Shaping a minibinder for a Campylobacter acyl-CoA thioester hydrolase

The surface this binder covers runs from polar and acidic side chains on the target's helices, interspersed with nonpolar ones, to a largely hydrophobic patch on its strands. The target is a Campylobacter acyl-CoA thioester hydrolase of the YbgC/YbaW family.

Target sequence: MKIFYYEFIVGEDAIDVNHHANNAHYVIWMQEAANAHSNAVGDLIETNLAQNRTWMVRRHEIDYLGQLFLGDKVRVKTWTQPEKRSCSKRFYEFSKDGAPVASAVTTYVFYDLARGRPIAIPPEIAKLYED

Starting minibinder, 82 residues: GEEEKARYQLWLALRFKAIDGLLSRFDGDEFQIRAVESLLLNALVTIRQLAAVSSGDLSGYEYDYRFYAAAFARKVRKARAQ

Predicted structure:
């Protein structure tokens, strides 16, 4: 499986009044990391949408292990594993200065927009995430 | 840069088109609901990405997002009321 690294700096838009990153903002960072990884391996958003296909989020699971503050530099380690014919899980490990701050899992379903139902992940897409 | 800006604008155009298509044939099915939610979240994320690489006016994209989010909410409410 290919491992992808995404980095960001915690901005003011992520911080609540108590100087901590809002727990809900992790979902935004997870989606940014997923989009960056997909684009980098050639699983292009524009190609899928032009073919009436999309990765649909079924579930997010997030474990909060530490806190993030304004200006923190965060590294996200992310990878995917096929789970079922139409499903793939994406794993995330958030770290700051080498220490874990969160871990997460997203269950994605490959979805046909025209038919309105899940479809099999095409082999040509699945292989983009393999070593 | 200009390449990132163009990419995010293309992503937004395609996402709003997909949302519009799903809403035009919306019947309240669970997979339709989840698909529109995923597309809306990704549109919001892409607007944020565009804001990071562009000093231009984003109000049109923000309006489109609110328009489709509101249309989606009405479609869901109608489907559940039947």
């Amino acid at each position: 499986m290919k491992i992808f690294y995404y980095e960001f700096i915690v901005g003011e838009d992520a911080i609540d009044v108590n100087h901590h990153a809002n727990n809900a903002h992790y979902v935004i960072w997870m989606q940014e990391a997923a989009n960056a990884h997909s684009n980098a391996v050639g699983d292009l958003i524009e190609t899928n949408l032009a073919q009436n296909r999309t990765w649909m989020v079924r579930r997010h699971e997030i474990d909060y292990l530490g806190q993030l503050f304004l200006g923190d530099k965060v590294r996200v380690k992310t990878w995917t594993q096929p789970e079922k014919r139409s499903c793939s899980k994406r794993f995330y490990e958030f770290s700051k200065d080498g220490a874990p701050v969160a871990s997460a899992v997203t269950t994605y379903v490959f979805y046909d927009l025209a038919r309105g139902r899940p479809i099999a992940i095409p082999p040509e897409i699945a292989k983009l995430y393999e070593d | 840069g200009e390449e990132e800006k163009a990419r995010y604008q293309l992503w937004l155009a395609l996402r709003f088109k997909a949302i519009d298509g799903l809403l035009s044939r919306f019947d309240g099915d669970e997979f339709q609901i989840r698909a529109v939610e995923s597309l809306l979240l990704n549109a919001l994320v892409t607007i944020r990405q565009l804001a990071a690489v562009s000093s231009g006016d984003l109000s049109g994209y923000e309006y489109d997002y609110r328009f489709y989010a509101a249309a989606f909410a009405r479609k869901v409410r109608k489907a559940r009321a039947q």

None of these binders has been made or assayed, so structures and binding effects alike are predictions. Each step mutates the running best, initially the starting binder.

Q: What happens with serine in place of Arg7, tyrosine in place of Arg15, phenylalanine in place of Leu22 and tryptophan in place of Ser38?

A: The set is predicted to diminish binding greatly and is dropped. Originally, Arg7 grazes target Asn39, while Arg15 and Leu22 rest on target Leu49 and Leu113, respectively. Ser38 lies against target Met56 and hydrogen-bonds to the target's Val57 backbone. Tryptophan may not fit there, but the variant has no reliable pose to confirm this.

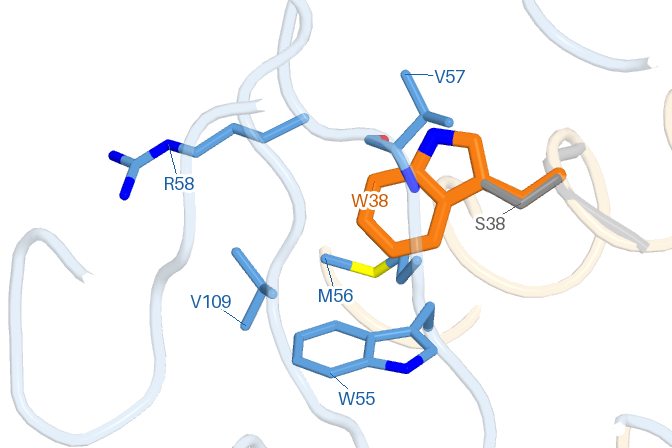
Tryptophan (orange) in place of Ser38 (gray), overlaid on the earlier pose near target Met56 and Val57 (blue). Only one of the repeated predictions is pictured each time, with dashes for its possible hydrogen bonds; the text follows the consensus of the predictions, so the two can differ.

Q: How about phenylalanine in place of Gln32, threonine in place of Asn42, glutamate in place of Arg48 and glycine in place of Gln49?

A: Predicted binding diminishes sharply, so the start stays. Both glutamines are peripheral, but Asn42 hydrogen-bonds to target Gln31 and Asn35, and Arg48 forms salt bridges with target Asp13 and Glu32. The new contacts are uncertain, though those acids would plausibly repel glutamate.

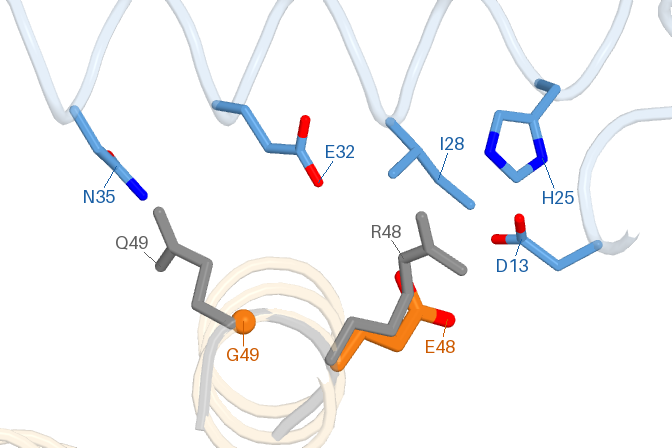
Glutamate in place of Arg48 and glycine in place of Gln49, overlaid on the earlier pose near target Asp13, Glu32 and Asn35.

Q: What follows from methionine in place of Leu10 and glutamate in place of Ala35?

A: This pair is predicted to diminish binding severely, leaving no dependable pose. In the running best, Leu10 meets target Glu46 and Ala35 sits against target Tyr111, where burying a charge could be costly.

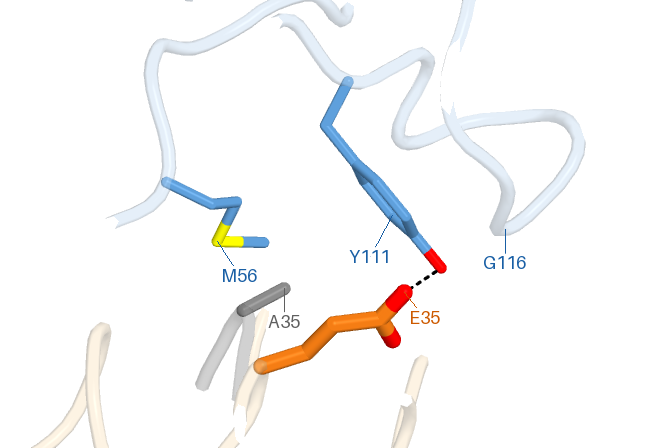
Glutamate in place of Ala35, near target Met56 and Tyr111.

Q: What about methionine in place of Trp11, valine in place of Phe31, aspartate in place of Leu41 and isoleucine in place of Asn42?

A: Together they are predicted to diminish binding greatly. Beforehand, Trp11 hydrogen-bonds to target Glu46, Phe31 nestles among target Met56, Tyr111 and Pro118, and Leu41 brushes target Val27. Isoleucine cannot make Asn42's side-chain hydrogen bonds, but with the variant's placement unresolved, no single mutation takes the blame.

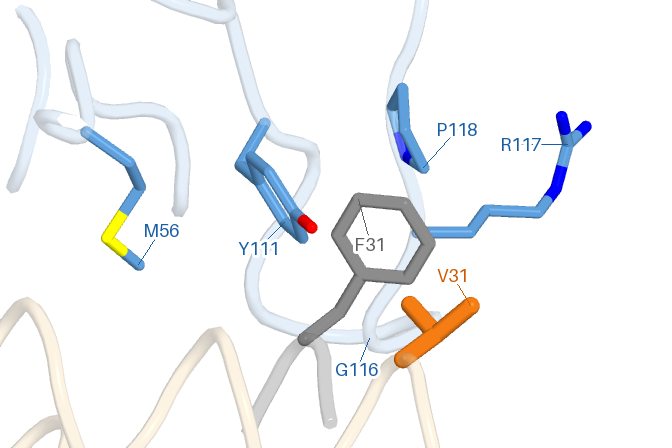
Valine in place of Phe31, near target Met56, Tyr111 and Pro118.

Q: How does the binder fare with phenylalanine in place of Leu14 and glutamate in place of Asn42?

A: Binding is predicted to diminish, and the pose is uncertain. Leu14 fits against target Glu46 and Leu49, where a ring may be awkward. Charged glutamate also lacks the hydrogen-bond donor that Asn42 offers the target's amides.

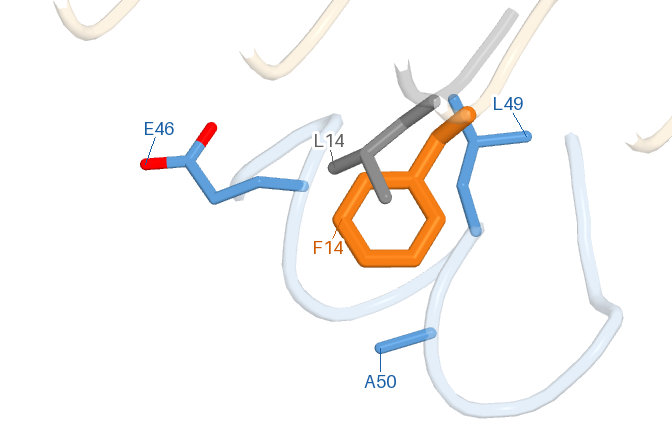
Phenylalanine in place of Leu14, near target Glu46 and Leu49.

Q: And with isoleucine in place of Arg25 and serine in place of Arg48?

A: These are predicted to diminish binding. Arg25 hydrogen-bonds to the backbone of target Leu113, and Arg48 to target His25, alongside its salt bridges. No trustworthy pose emerges, but neither replacement seems able to reproduce those links.

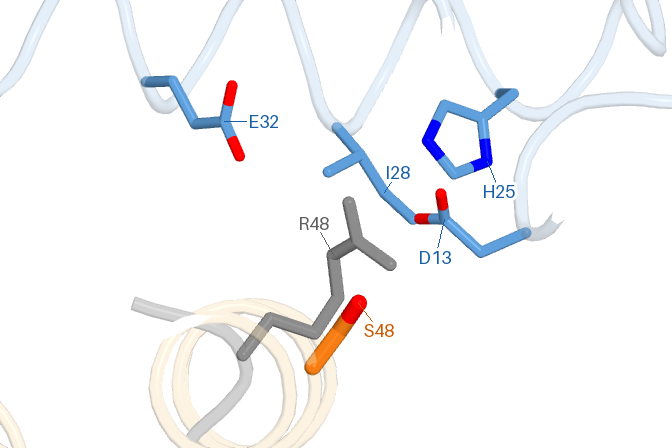
Serine in place of Arg48, near target Asp13, His25 and Glu32.

Q: What comes of methionine in place of Ala35 and valine in place of Leu39?

A: Modelled binding diminishes. Methionine may crowd target Tyr111 where alanine fits. Leu39 only skims target Leu49, Thr54 and Leu113, but valine suits a helix less well. Without a settled pose, both explanations are tentative.

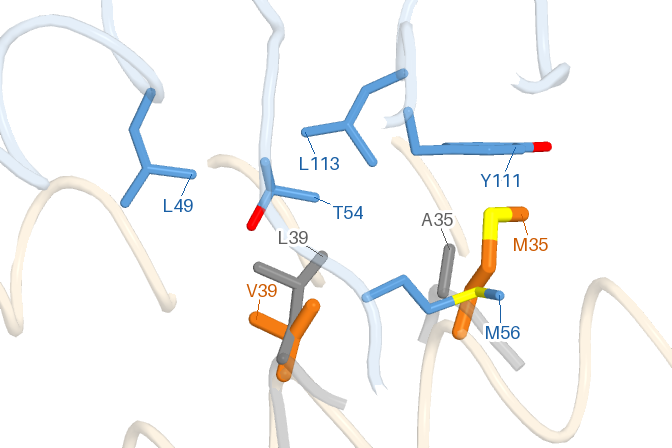
Methionine in place of Ala35 and valine in place of Leu39, near target Thr54, Tyr111 and Leu113.

Q: What about aspartate in place of Leu14 and glutamate in place of Phe31?

A: The two acids are predicted to diminish binding, and the start remains the running best. Their placement is unclear, but they probably make poor partners for target Leu49, beside Leu14, and for the hydrophobic patch that Phe31 covers.

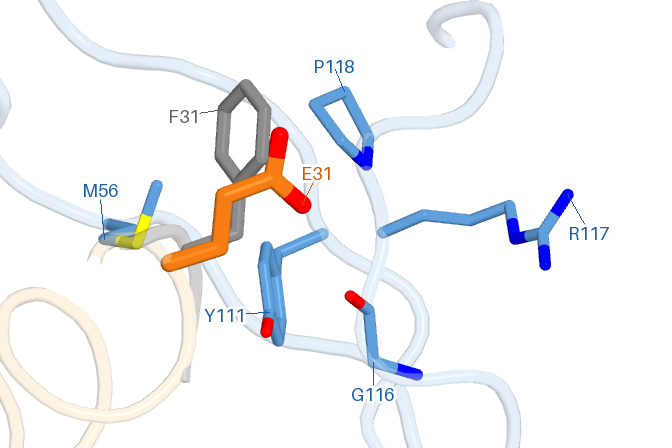
Glutamate in place of Phe31, near target Met56, Tyr111 and Pro118.

Q: What happens with methionine in place of Phe31 and leucine in place of Arg34?

A: The pair is predicted to boost binding and is carried forward. Met31 keeps the ring's partners, target Met56, Tyr111 and Pro118. Leu34 still rests on target Met56 but removes a positive charge near target Arg58. That relief may explain the gain, though neither mutation is isolated here. Elsewhere, binder Val45 stops pressing against target Glu32.

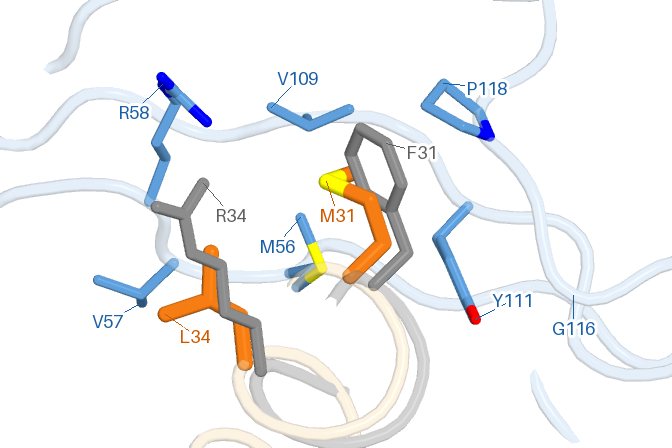
Methionine in place of Phe31 and leucine in place of Arg34, near target Met56, Arg58 and Tyr111.

Q: How about leucine in place of Ala18 and valine in place of Leu39?

A: Predicted binding diminishes steeply, so both are dropped. Ala18 and Leu39 each only graze target Leu113, and the variant cannot be placed reliably. Such light contacts do not explain so large a loss.

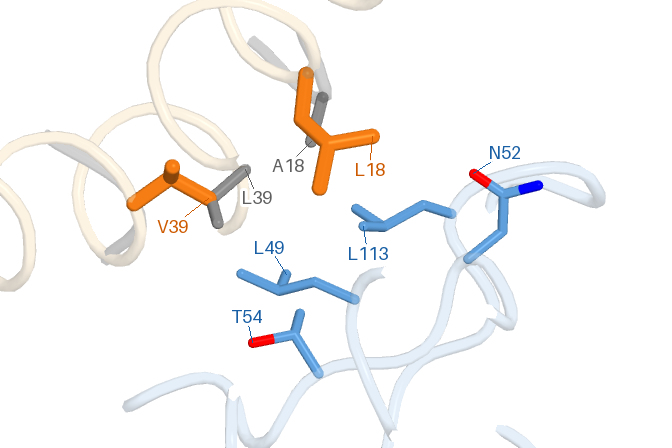
Leucine in place of Ala18 and valine in place of Leu39, near target Leu49, Thr54 and Leu113.

Q: What follows from isoleucine in place of Ala18 and aspartate in place of Gln49?

A: These too are predicted to diminish binding greatly, with an uncertain pose. Gln49 merely brushes target Asn35. Both variants that enlarge Ala18 fare poorly, hinting at limited room near target Leu113, although each carries a second mutation.

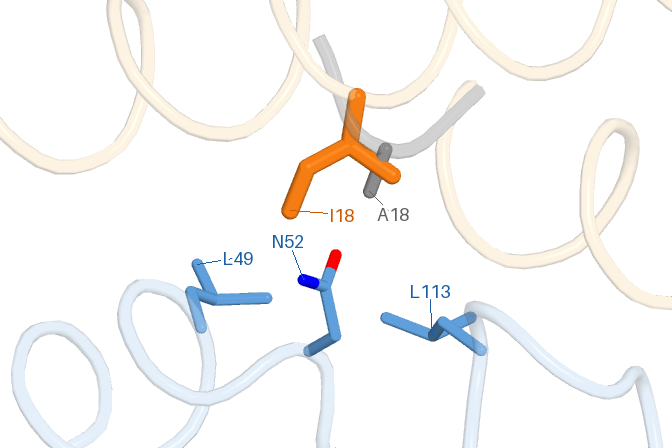
Isoleucine in place of Ala18, near target Leu49, Asn52 and Leu113.

Q: What comes of isoleucine in place of both Leu10 and Leu34?

A: Binding is predicted to diminish sharply. Ile34 stays against target Met56, but Ile10 only skims target Glu46, where leucine sits snugly. Binder Arg7 gains a salt bridge to target Glu46, and Trp11 meets target Asn39. However, binder Asn42 loses its close fit with target Gln31 and its hydrogen bond to target Asn35, which may outweigh those gains.

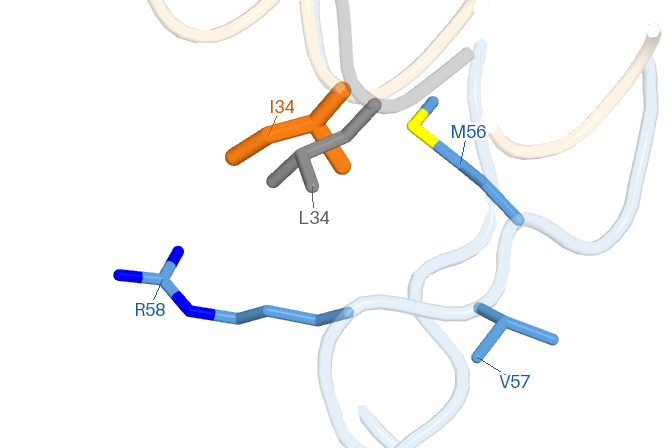
Isoleucine in place of Leu34, near target Met56, Val57 and Arg58.

Q: How does the binder fare with tryptophan in place of Met31 and aspartate in place of Gly60?

A: Computed binding diminishes, leaving the running best unchanged. Trp31 keeps methionine's partners, and position 60, on the third helix, has no lasting target contact either way. Binder Ala35 eases off target Met56, and Asn42 loses the same links as in the previous step, so the larger ring may shift the second helix.

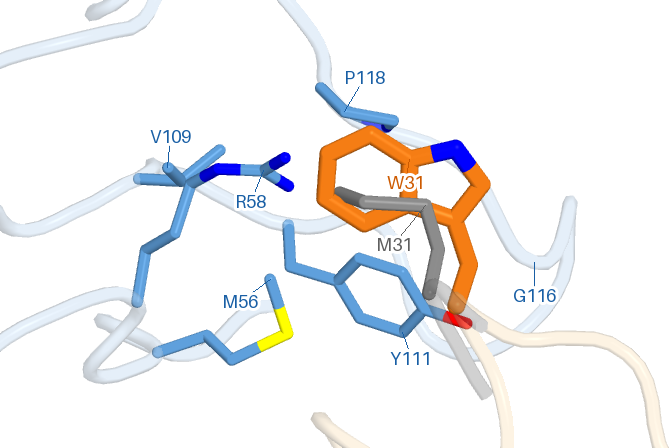
Tryptophan in place of Met31, near target Met56, Tyr111 and Pro118.

Q: And with arginine in place of Trp11 and leucine in place of Arg15?

A: This pair is predicted to boost binding greatly, giving a new running best. Like tryptophan, Arg11 lies against target Ile45, but it trades the hydrogen bond to target Glu46 for a salt bridge and hydrogen-bonds to target Asn39. Leu15 settles onto target Leu49, which Arg15 by now only grazes. Together they seem to match charge to acid and hydrocarbon to hydrocarbon. Binder Leu39, Leu41 and Leu44 also close in on target Thr54, Gln31 and Ile28, respectively.

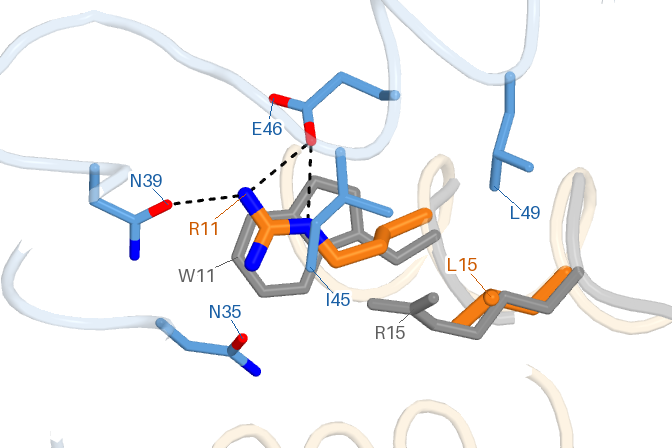
Arginine in place of Trp11 and leucine in place of Arg15, near target Asn39, Glu46 and Leu49.

Q: What about isoleucine in place of Leu15, phenylalanine in place of Met31, threonine in place of Ser38 and lysine in place of Ala52?

A: Predicted binding gets a boost, and all four are kept. Ile15 reaches target Ile45 as well as Leu49. Phe31 and Thr38 retain their predecessors' contacts, while Lys52 brushes target Tyr6, where alanine has no regular partner. Binder Arg11 nestles against target Glu46, Asn42 gains a hydrogen bond to target Gln31, and Leu39 shifts from target Thr54 to Leu49. The credit cannot be divided among the mutations.

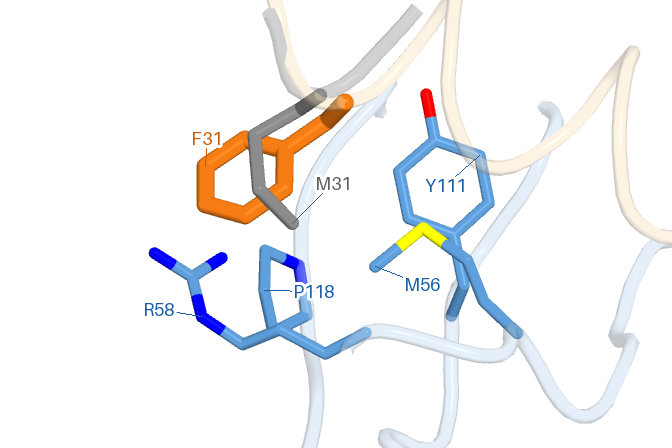
Phenylalanine in place of Met31, near target Met56, Tyr111 and Pro118.

Q: What happens with tyrosine in place of Arg11 and leucine in place of Ile15?

A: They are predicted to diminish binding severely and are discarded. The new contacts are uncertain. Since leucine serves well at position 15 earlier, the likelier cause is tyrosine, which cannot form Arg11's salt bridge with target Glu46.

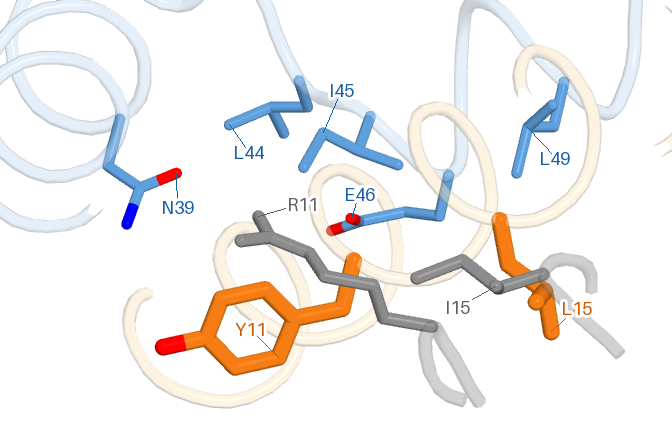
Tyrosine in place of Arg11 and leucine in place of Ile15, overlaid on the earlier pose near target Ile45, Glu46 and Leu49.

The overall best differs from the start at Arg11, Ile15, Leu34, Thr38 and Lys52. It is predicted to bind far better, with a confidently modelled interface.

Final sequence: GEEEKARYQLRLALIFKAIDGLLSRFDGDEFQILAVETLLLNALVTIRQLAKVSSGDLSGYEYDYRFYAAAFARKVRKARAQ

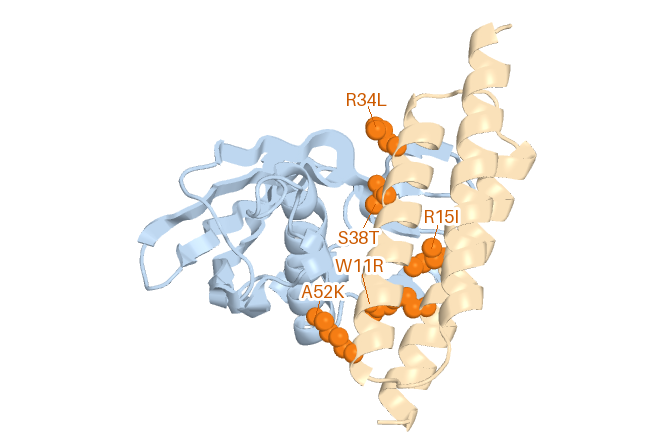
The whole final complex, with the target pale blue, the binder pale orange and side chains that differ from the start as orange spheres.

For this target, the predictions favor arginine at binder position 11, facing target Glu46, and at 48, facing target Asp13 and Glu32, but leucine at 34, near target Arg58. They favor aliphatic side chains at 14 and 15 against target Leu49, and phenylalanine or methionine at 31 on target Met56, Tyr111 and Pro118. Serine or threonine at 38 and asparagine at 42 supply hydrogen bonds. With the caution that these mutations come in groups, the predictions argue against bulk at 18, 35 and 38, against acids facing hydrophobic or acidic patches, and against disturbing binder Asn42.